Interviewer: What chemical problem does this site pose?

Designer: The target is a response regulator from Pseudomonadota, possibly just one domain of it. The site mixes greasy helical side chains with acidic ones, so an antibody must cover a hydrophobic surface while accommodating charges that prefer water. All structures and outcomes here come from computation, not from measurement.

Interviewer: The target sequence is: MTVQRILIVEDEPLIAMMLEDFVDALGKTCVGTCDTVQSALATIADETPDAVILDVNLSGGEKSWPVADALAEKGIPFVLSSGGDEVVDGHADRPRLSKPFTMDGMEKALAALG

The starting antibody Fv is: VH: QVQLQESGPGLVKPSETLSLTCTVSGGSISSGYELWGWIRQPPGKGLEWIGSIITFGRTFYNPSLKSRVTISVDTSKNQFSLKMNSMTAADTAVYYCARILVEVEEDGGSSVIVLFDYWGQGTLVTVSS VL: QSALTQPPSVSGAPGQRVAISCTGSSALTEDIGPIHWYQQLPRTAPKLLIYGGSKRASGVPDRFSGSQSGTSASLVITGLQPEDEADYFCQSYLRKDKAFVFGTGTKVTVL

A model of the two together, with the target as the first chain:
């Protein structure tokens, strides 16, 4: 499998830009950035990404698990992005990308997707 | 440990382009979660953020200056640079480069600490005939 | 105009308490992040003093303290010393605007 078209789901605009910068530096394409569960689900349906970088915590205390569930149902691989030792319900087998981000960590997480 | 040093001309003629370079030492410009910025201070006045660059080239700028500013990075030289077109006397200032620290609070909220933790010594740029 | 307003100057005698306000309009409530403070000694670069509204940077004496409520913050210097004579700037990041903003600056004079 070739991971090339990546969707970013992240509610903090600055961090989303940092992830876009990393995706570009890896020679991949960012198909969009989303800051809510609703916008992420709509974009997944519209853009059909190869993979998703999915932040666990979104604005307003919203968890991204509905997006994770939808990705699993569609067979779209994803990496969970977190700032610490969050408890991950139902998706513990997914690759993790820890903040602060590094090029090496990003490459490893995307490689783990297959 | 991280140190920043500005370099470039101290005198620029009106309407010409300012070109400054910031050399980073004691750390790698490409270490991840950091951003790099340019800030200026007219003599006797306050600080004005010019723009910032993320490690591999994405930029964002002060909207009031965006039309005349380009910031770039050269990771192989551990440097980032500022170009500002159409200089006028109002652009006379001390120009600083700085590292921007971004930290995410772990409490599940959206609180993000964004600050300038290391500064260069500054370089005075005078715009005069 | 800066989105963060500070008094142009404050003064005090050695040993006294001074406070510096940093005030943003209520329009910033959804945009503003934690407020940080910098000390700029004469003819030097600014140096981080207080971050995250109230945390002291490494090496900063206990006589410096900060607080933040919403779009407003305060820097307090107790036991004012001659070496505290400097310019002080607050700073925040406006997350929706993707913009850094510095306060208008306050000159502290030690009498």
């Amino acid at each position: 499998m070739t991971v090339q078209r990546i969707l970013i789901v992240e509610d903090e605009p600055l961090i989303a830009m940092m992830l876009e910068d990393f995706v570009d530096a890896l020679g991949k394409t960012c198909v969009g950035t989303c800051d809510t569960v609703q916008s992420a689900l709509a974009t997944i349906a519209d853009e059909t990404p190869d993979a998703v970088i999915l932040d666990v915590n979104l604005s307003g205390g919203e968890k991204s698990w509905p997006v994770a569930d939808a990705l699993a149902e569609k067979g779209i691989p994803f990496v969970l992005s977190s700032g610490g030792d969050e408890v991950v319900d139902g998706h513990a087998d997914r690759p993790r990308l820890s903040k602060p981000f590094t090029m090496d960590g990003m490459e490893k997480a995307l490689a783990a997707l297959g | 440990q991280v140190q920043l040093q500005e370099s470039g001309p101290g005198l620029v003629k009106p309407s010409e382009t300012l070109s400054l370079t910031c050399t980073v030492s004691g750390g790698s410009i490409s270490s991840g979660y950091e951003l790099w910025g340019w800030i200026r201070q007219p003599p006797g006045k306050g600080l004005e953020w010019i723009g910032s660059i993320i490690t591999f080239g994405r930029t964002f700028y002060n909207p009031s200056l965006k039309s005349r500013v380009t910031i770039s990075v050269d990771t192989s030289k551990n440097q980032f640079s500022l170009k500002m077109n159409s200089m006028t006397a109002a652009d006379t200032a001390v120009y600083y480069c700085a590292r921007i620290l971004v930290e995410v609070e772990e409490d599940g909220g959206s609180s993000v600490i964004v600050l300038f933790d290391y500064w260069g010594q500054g370089t005075l740029v005078t715009v005069s005939s | 105009q800066s989105a963060l307003t500070q008094p142009p100057s404050v003064s005090g005698a050695p040993g006294q308490r001074v406070a510096i306000s940093c005030t943003g309009s209520s329009a910033l409530t959804e945009d503003i992040g934690p407020i940080h403070w910098y000390q700029q000694l004469p003819r030097t670069a600014p140096k981080l003093l207080i971050y995250g509204g109230s945390k002291r940077a490494s090496g900063v004496p206990d006589r410096f303290s900060g607080s933040q409520s919403g779009t407003s913050a305060s820097l307090v210097i107790t036991g004012l010393q001659p070496e505290d004579e400097a310019d002080y700037f607050c700073q925040s990041y406006l997350r929706k605007d993707k913009a850094f903003v510095f306060g208008t600056g306050t000159k502290v004079t030690v009498l």

How do we tell their residues apart?

Designer: HC and LC mark the antibody's heavy and light chains, each numbered sequentially. Residues without a chain label belong to the target. Each mutant is built on the current lead and compared with it.

Interviewer: What comes of HC tyrosine 33 to phenylalanine, in CDR-H1, with HC isoleucine 54 to proline, in CDR-H2?

Designer: The pair ranks worse. HC Phe33 keeps Met18 and Phe101 but trades Ile15 and Pro100 for Phe22. HC Pro54 gives up the isoleucine's contacts with Met17, Met18 and Asp21, and the backbone hydrogen bonds from HC Phe56 and HC Gly57 to Asp21 disappear. Proline may distort the loop, though neither swap is isolated.

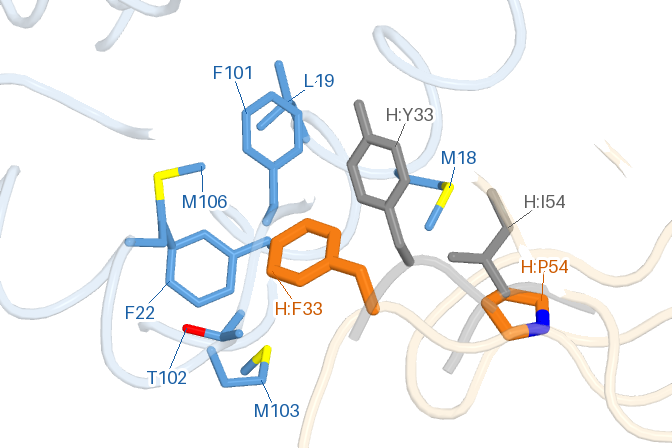
HC tyrosine 33 to phenylalanine and HC isoleucine 54 to proline, with target Met18, Phe22 and Phe101; old side chains are gray, new ones orange and target residues blue. Here and below, any dashes link polar atoms that lie close in one sampled model; only those that persist from model to model count as bonds in the text.

Interviewer: And HC glycine 108 to leucine, in CDR-H3?

Designer: Predicted binding is essentially unchanged. Neither residue makes lasting contact with the target, so the added hydrophobic bulk apparently has nothing to cover.

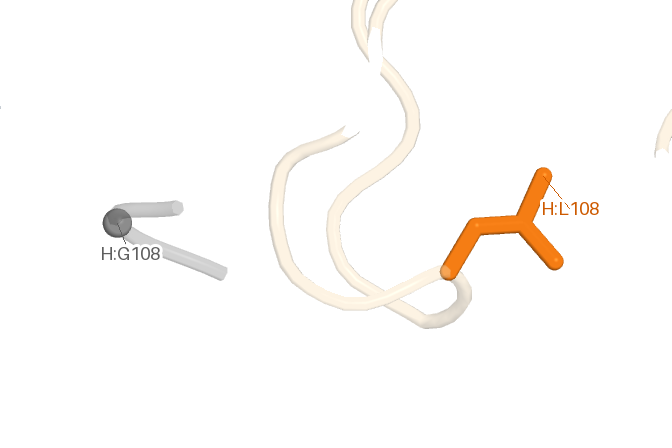
HC glycine 108 to leucine, with the old binder overlaid on the new pose and no target residue near enough to draw.

Interviewer: What about LC tyrosine 93 to arginine, in CDR-L3?

Designer: It ranks about level. The tyrosine rests against Leu14, whereas arginine forms a salt bridge with Glu12. HC Val102 also loses Leu14, so the new charge pairing may simply offset lost packing.

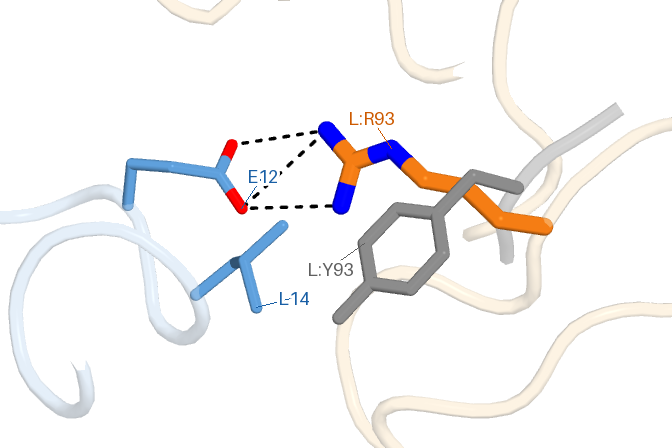
LC tyrosine 93 to arginine, beside target Glu12 and Leu14.

Interviewer: Suppose we pair HC tyrosine 33 to serine with HC glutamate 106 to leucine, in CDR-H3?

Designer: The calculation shows no clear preference. The tyrosine lies against Ile15, Met18, Pro100 and Phe101, while serine only grazes that patch. HC Leu106 loses the glutamate's contact with Gly83. The contacts don't explain why these losses are tolerated.

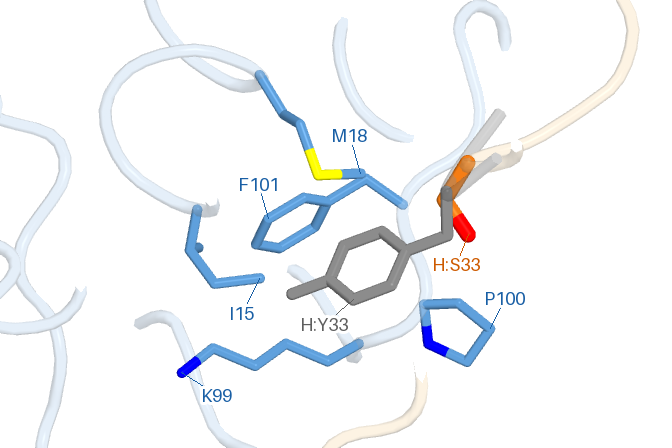
HC tyrosine 33 to serine, near target Ile15, Met18, Pro100 and Phe101.

Interviewer: How does LC arginine 95 to leucine fare, in CDR-L3?

Designer: The modelled interaction gets far weaker. Arginine forms a salt bridge with Glu12 and a hydrogen bond to the Asp11 backbone. Leucine can do neither and merely brushes Glu12. HC Tyr33 also shifts from Pro100 and Phe101 toward Asp21, suggesting that the disturbance spreads across the interface.

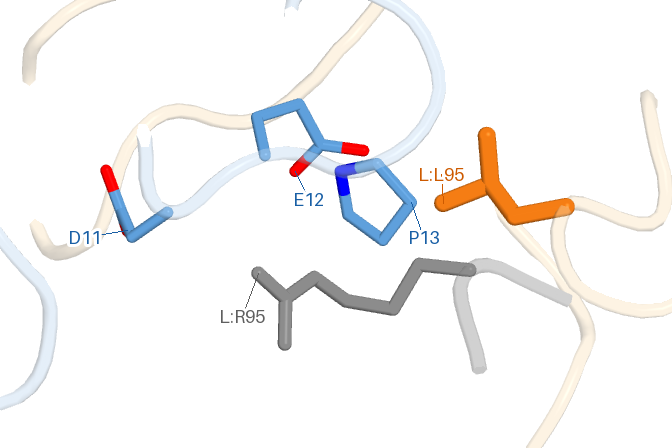
LC arginine 95 to leucine, beside target Asp11, Glu12 and Pro13.

Interviewer: And LC arginine 95 to lysine?

Designer: Predicted binding holds about steady. Lysine stays against Glu12, though without the arginine's salt bridge or hydrogen bond. Given the leucine result, I infer that positive charge near this acidic loop matters more than the exact bonds.

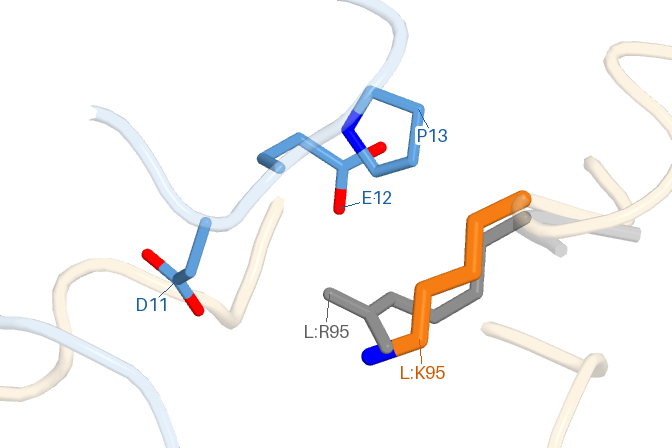
LC arginine 95 to lysine, beside target Asp11, Glu12 and Pro13.

Interviewer: What does HC isoleucine 54 to phenylalanine do?

Designer: It is predicted to boost binding, and this mutant becomes the current lead. The ring keeps Met17, Met18 and Asp21 and also reaches Leu14, plausibly covering the greasy helix face more fully. Elsewhere, HC Arg58 gains Met17 and LC Tyr93 hydrogen-bonds to Glu12, although HC Leu35 loses Met18.

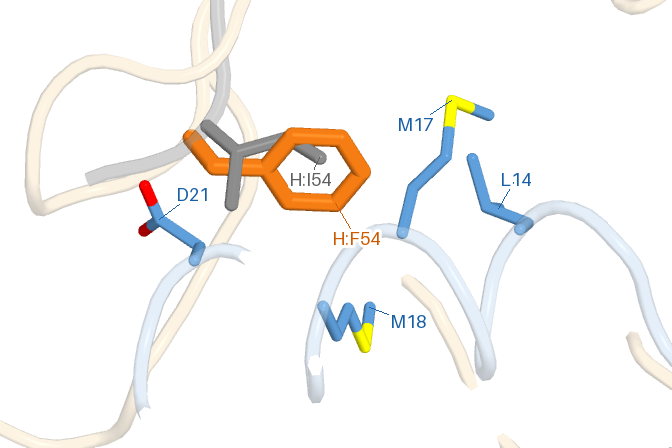
HC isoleucine 54 to phenylalanine, with target Leu14, Met17, Met18 and Asp21.

Interviewer: What about HC valine 102 to lysine, in CDR-H3, with LC tyrosine 93 to asparagine?

Designer: The calculation disfavors them. The valine touches Leu14 and Met18, while lysine brings a charge up against hydrophobic Ile15 and Met18. LC Asn93 loses the tyrosine's Leu14 contact and its hydrogen bond to Glu12. Either swap could be responsible.

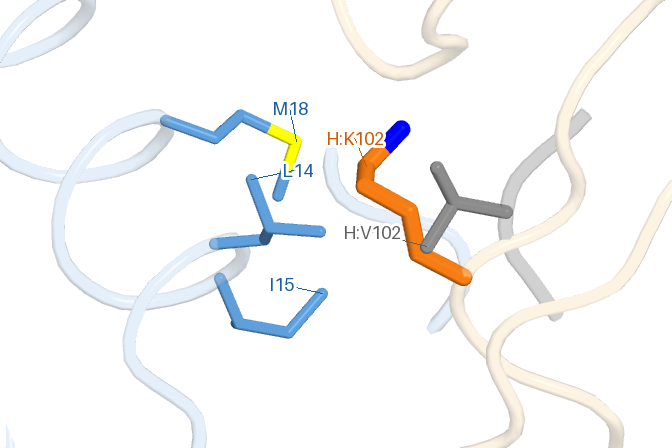
HC valine 102 to lysine, near target Leu14, Ile15 and Met18.

Interviewer: And HC glycine 108 to alanine?

Designer: The ranking hardly moves. Glycine only skims Asn57 and Gly61 in the current lead, and alanine finds no stable partner. As with leucine, this position seems to contribute little.

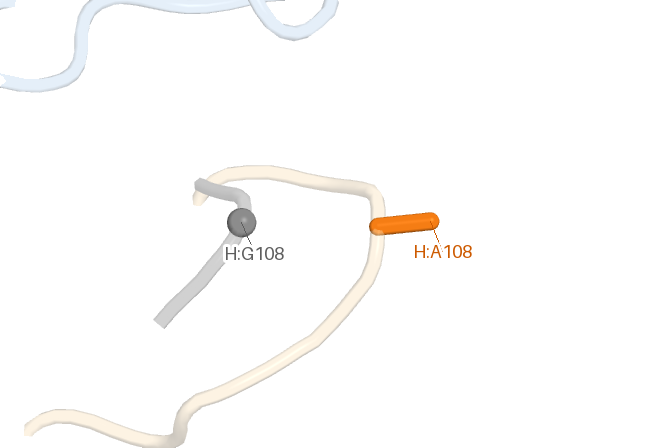
HC glycine 108 to alanine, with the old binder overlaid on the new pose and no target residue within drawing range.

Interviewer: How about HC phenylalanine 56 to leucine, in CDR-H2, with LC tyrosine 93 to threonine?

Designer: Predicted binding is reduced. HC Phe56 spans Asp21, Phe22, Ala25 and Met103, but leucine retains only Asp21. The backbone hydrogen bonds from HC positions 56 and 57 to Asp21 go too, and LC Thr93 no longer reaches Glu12 or Leu14. Both smaller side chains leave surface uncovered, so I can't divide the blame.

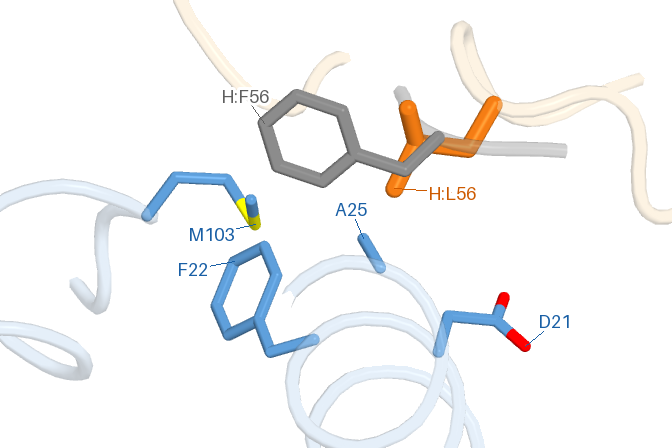
HC phenylalanine 56 to leucine, with target Asp21, Phe22, Ala25 and Met103.

Interviewer: What happens with HC phenylalanine 54 to tryptophan?

Designer: It ranks far worse. Tryptophan keeps Met18 and Asp21 and gains Phe22, but abandons Leu14 and Met17. Nearby, HC Phe56 loses Ala25 and its hold on Asp21, including the backbone hydrogen bond. The double ring is probably too bulky for a space that phenylalanine fills well.

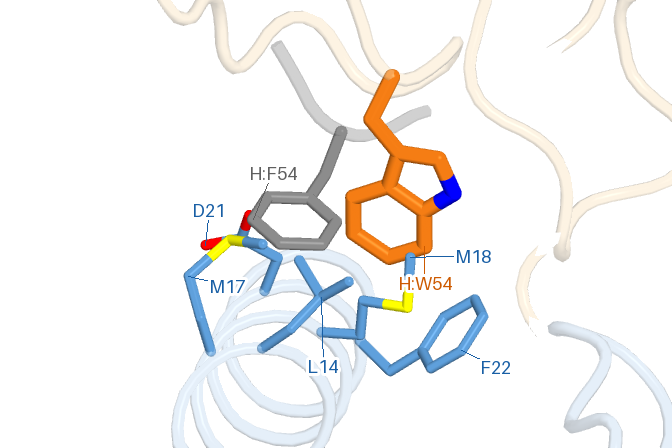
HC phenylalanine 54 to tryptophan, with target Leu14, Met17, Met18, Asp21 and Phe22.

Interviewer: And HC aspartate 107 to arginine with HC glycine 109 to threonine, both in CDR-H3?

Designer: The modelled interaction stays much the same. Neither original residue engages the target, nor does the threonine, and the arginine only just reaches Asp85. Opposite charges that scarcely meet presumably add little.

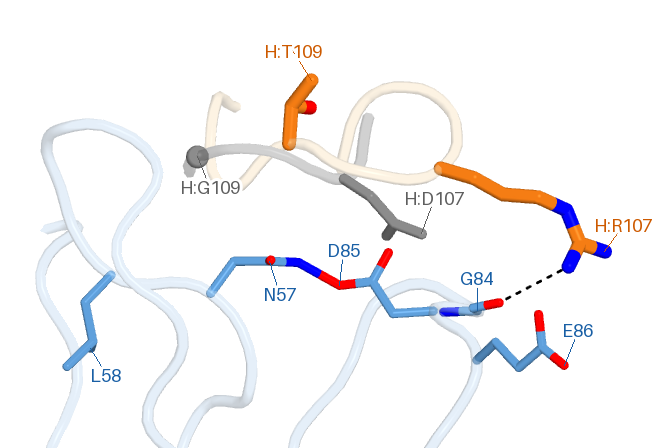
HC aspartate 107 to arginine and HC glycine 109 to threonine, near target Asn57, Gly84, Asp85 and Glu86.

Interviewer: What of HC glycine 32 to leucine, in CDR-H1, with HC valine 112 to leucine, in CDR-H3?

Designer: Predicted binding is improved, and both swaps enter the current lead. Where glycine offered no contact, HC Leu32 nestles against Met18, Phe101, Thr102 and Met103. HC Leu112 keeps the valine's Glu12 and Ile15 and adds Leu14. Both plausibly bury more hydrophobic surface, but their separate contributions are unknown.

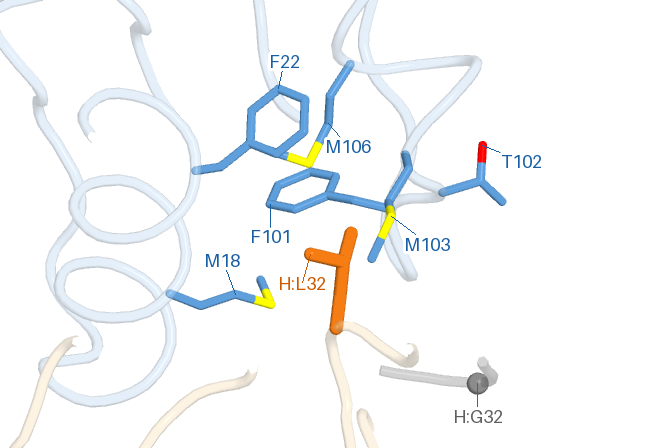
HC glycine 32 to leucine, with the old binder overlaid on the new pose, near target Met18, Phe101, Thr102 and Met103.

Interviewer: And HC tyrosine 33 to aspartate?

Designer: That is predicted to diminish binding. The tyrosine covers Ile15, Met18, Pro100 and Phe101, and here also hydrogen-bonds to the Phe101 backbone. Aspartate keeps only Pro100, and HC Leu32 loses Met18. Since serine is tolerated in an earlier paired mutant, the cost may come from placing a charge by this greasy patch, rather than just from losing the ring.

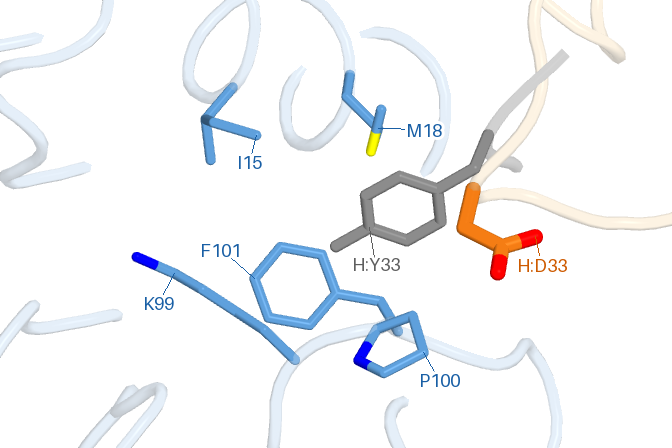
HC tyrosine 33 to aspartate, near target Ile15, Met18, Pro100 and Phe101.

Interviewer: How does HC valine 104 to isoleucine do, in CDR-H3?

Designer: It ranks about the same. Isoleucine keeps the valine's contact with Lys99 and extends to Pro100, but the extra carbon seems to add too little to matter.

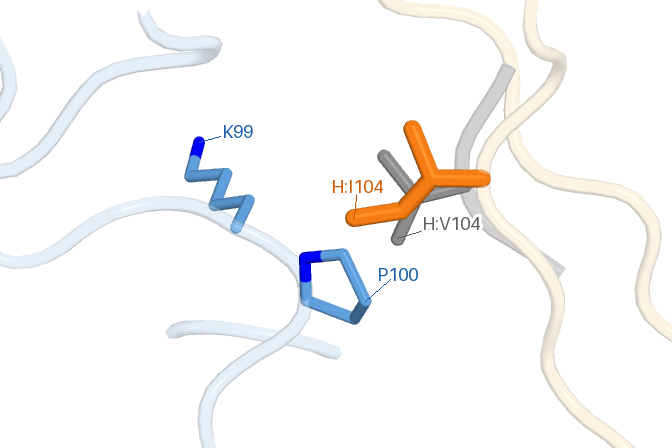
HC valine 104 to isoleucine, beside target Lys99 and Pro100.

Interviewer: And HC glutamate 34 to tyrosine, in CDR-H1?

Designer: The modelled interaction gets weaker. Neither residue holds a contact with the target, yet LC Tyr93 loses its hydrogen bonds to Glu12 and the Leu14 backbone. The effect looks indirect, and the contacts don't reveal how it arises.

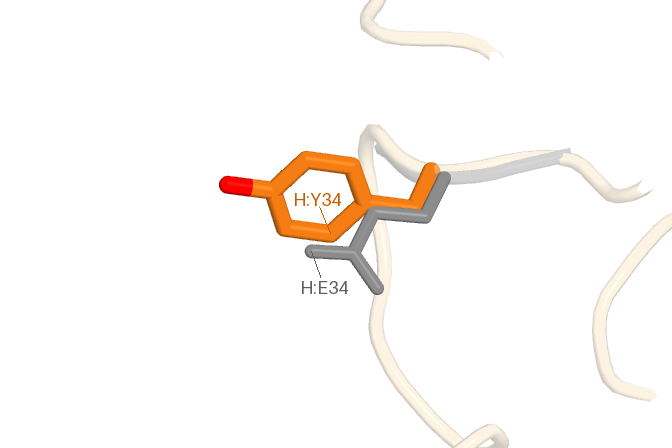
HC glutamate 34 to tyrosine, with no target residue close enough to show.

Interviewer: Which design comes out best overall?

Designer: The one combining HC glycine 32 to leucine, HC isoleucine 54 to phenylalanine and HC valine 112 to leucine. It ranks far better than the start, and its interface is predicted with confidence.

Its sequence is: VH: QVQLQESGPGLVKPSETLSLTCTVSGGSISSLYELWGWIRQPPGKGLEWIGSIFTFGRTFYNPSLKSRVTISVDTSKNQFSLKMNSMTAADTAVYYCARILVEVEEDGGSSLIVLFDYWGQGTLVTVSS VL: QSALTQPPSVSGAPGQRVAISCTGSSALTEDIGPIHWYQQLPRTAPKLLIYGGSKRASGVPDRFSGSQSGTSASLVITGLQPEDEADYFCQSYLRKDKAFVFGTGTKVTVL

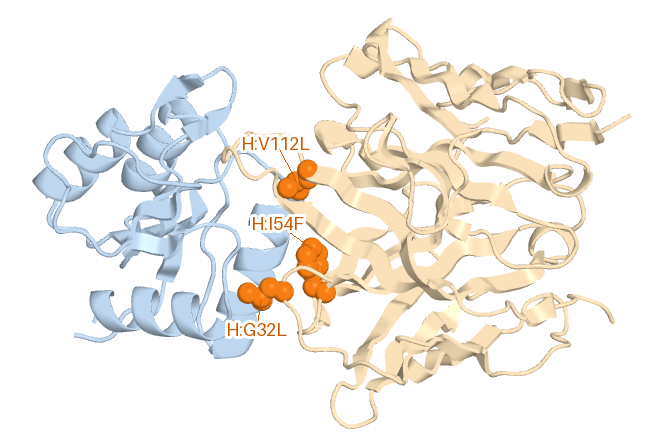
The whole final complex, with the target pale blue, the binder pale orange and the side chains that differ from the start as orange spheres.

Interviewer: So what does this target want from a binder?

Designer: The predictions favor well-fitted hydrophobic cover with polar partners around it. HC Phe54 lies over Leu14, Met17 and Met18, helped by HC Phe60. HC Leu32 and HC Tyr33 cover the patch around Phe101, HC Leu112 meets Leu14 and Ile15, and HC Phe56 reaches Phe22 and Met103.

On the acidic edges, the models favor arginine or lysine at LC position 95, by Asp11 and Glu12. They also retain HC Arg58 against Glu20 and Asp24, and the CDR-H2 backbone hydrogen bonds to Asp21.

They disfavor tryptophan at HC position 54, aspartate at HC position 33, tyrosine at HC position 34 and leucine at LC position 95. Paired swaps also urge caution about proline at HC position 54, charge at HC position 102, and smaller residues at HC position 56 or LC position 93. The swaps at HC positions 107 to 109, which scarcely meet the target, bring no predicted gain.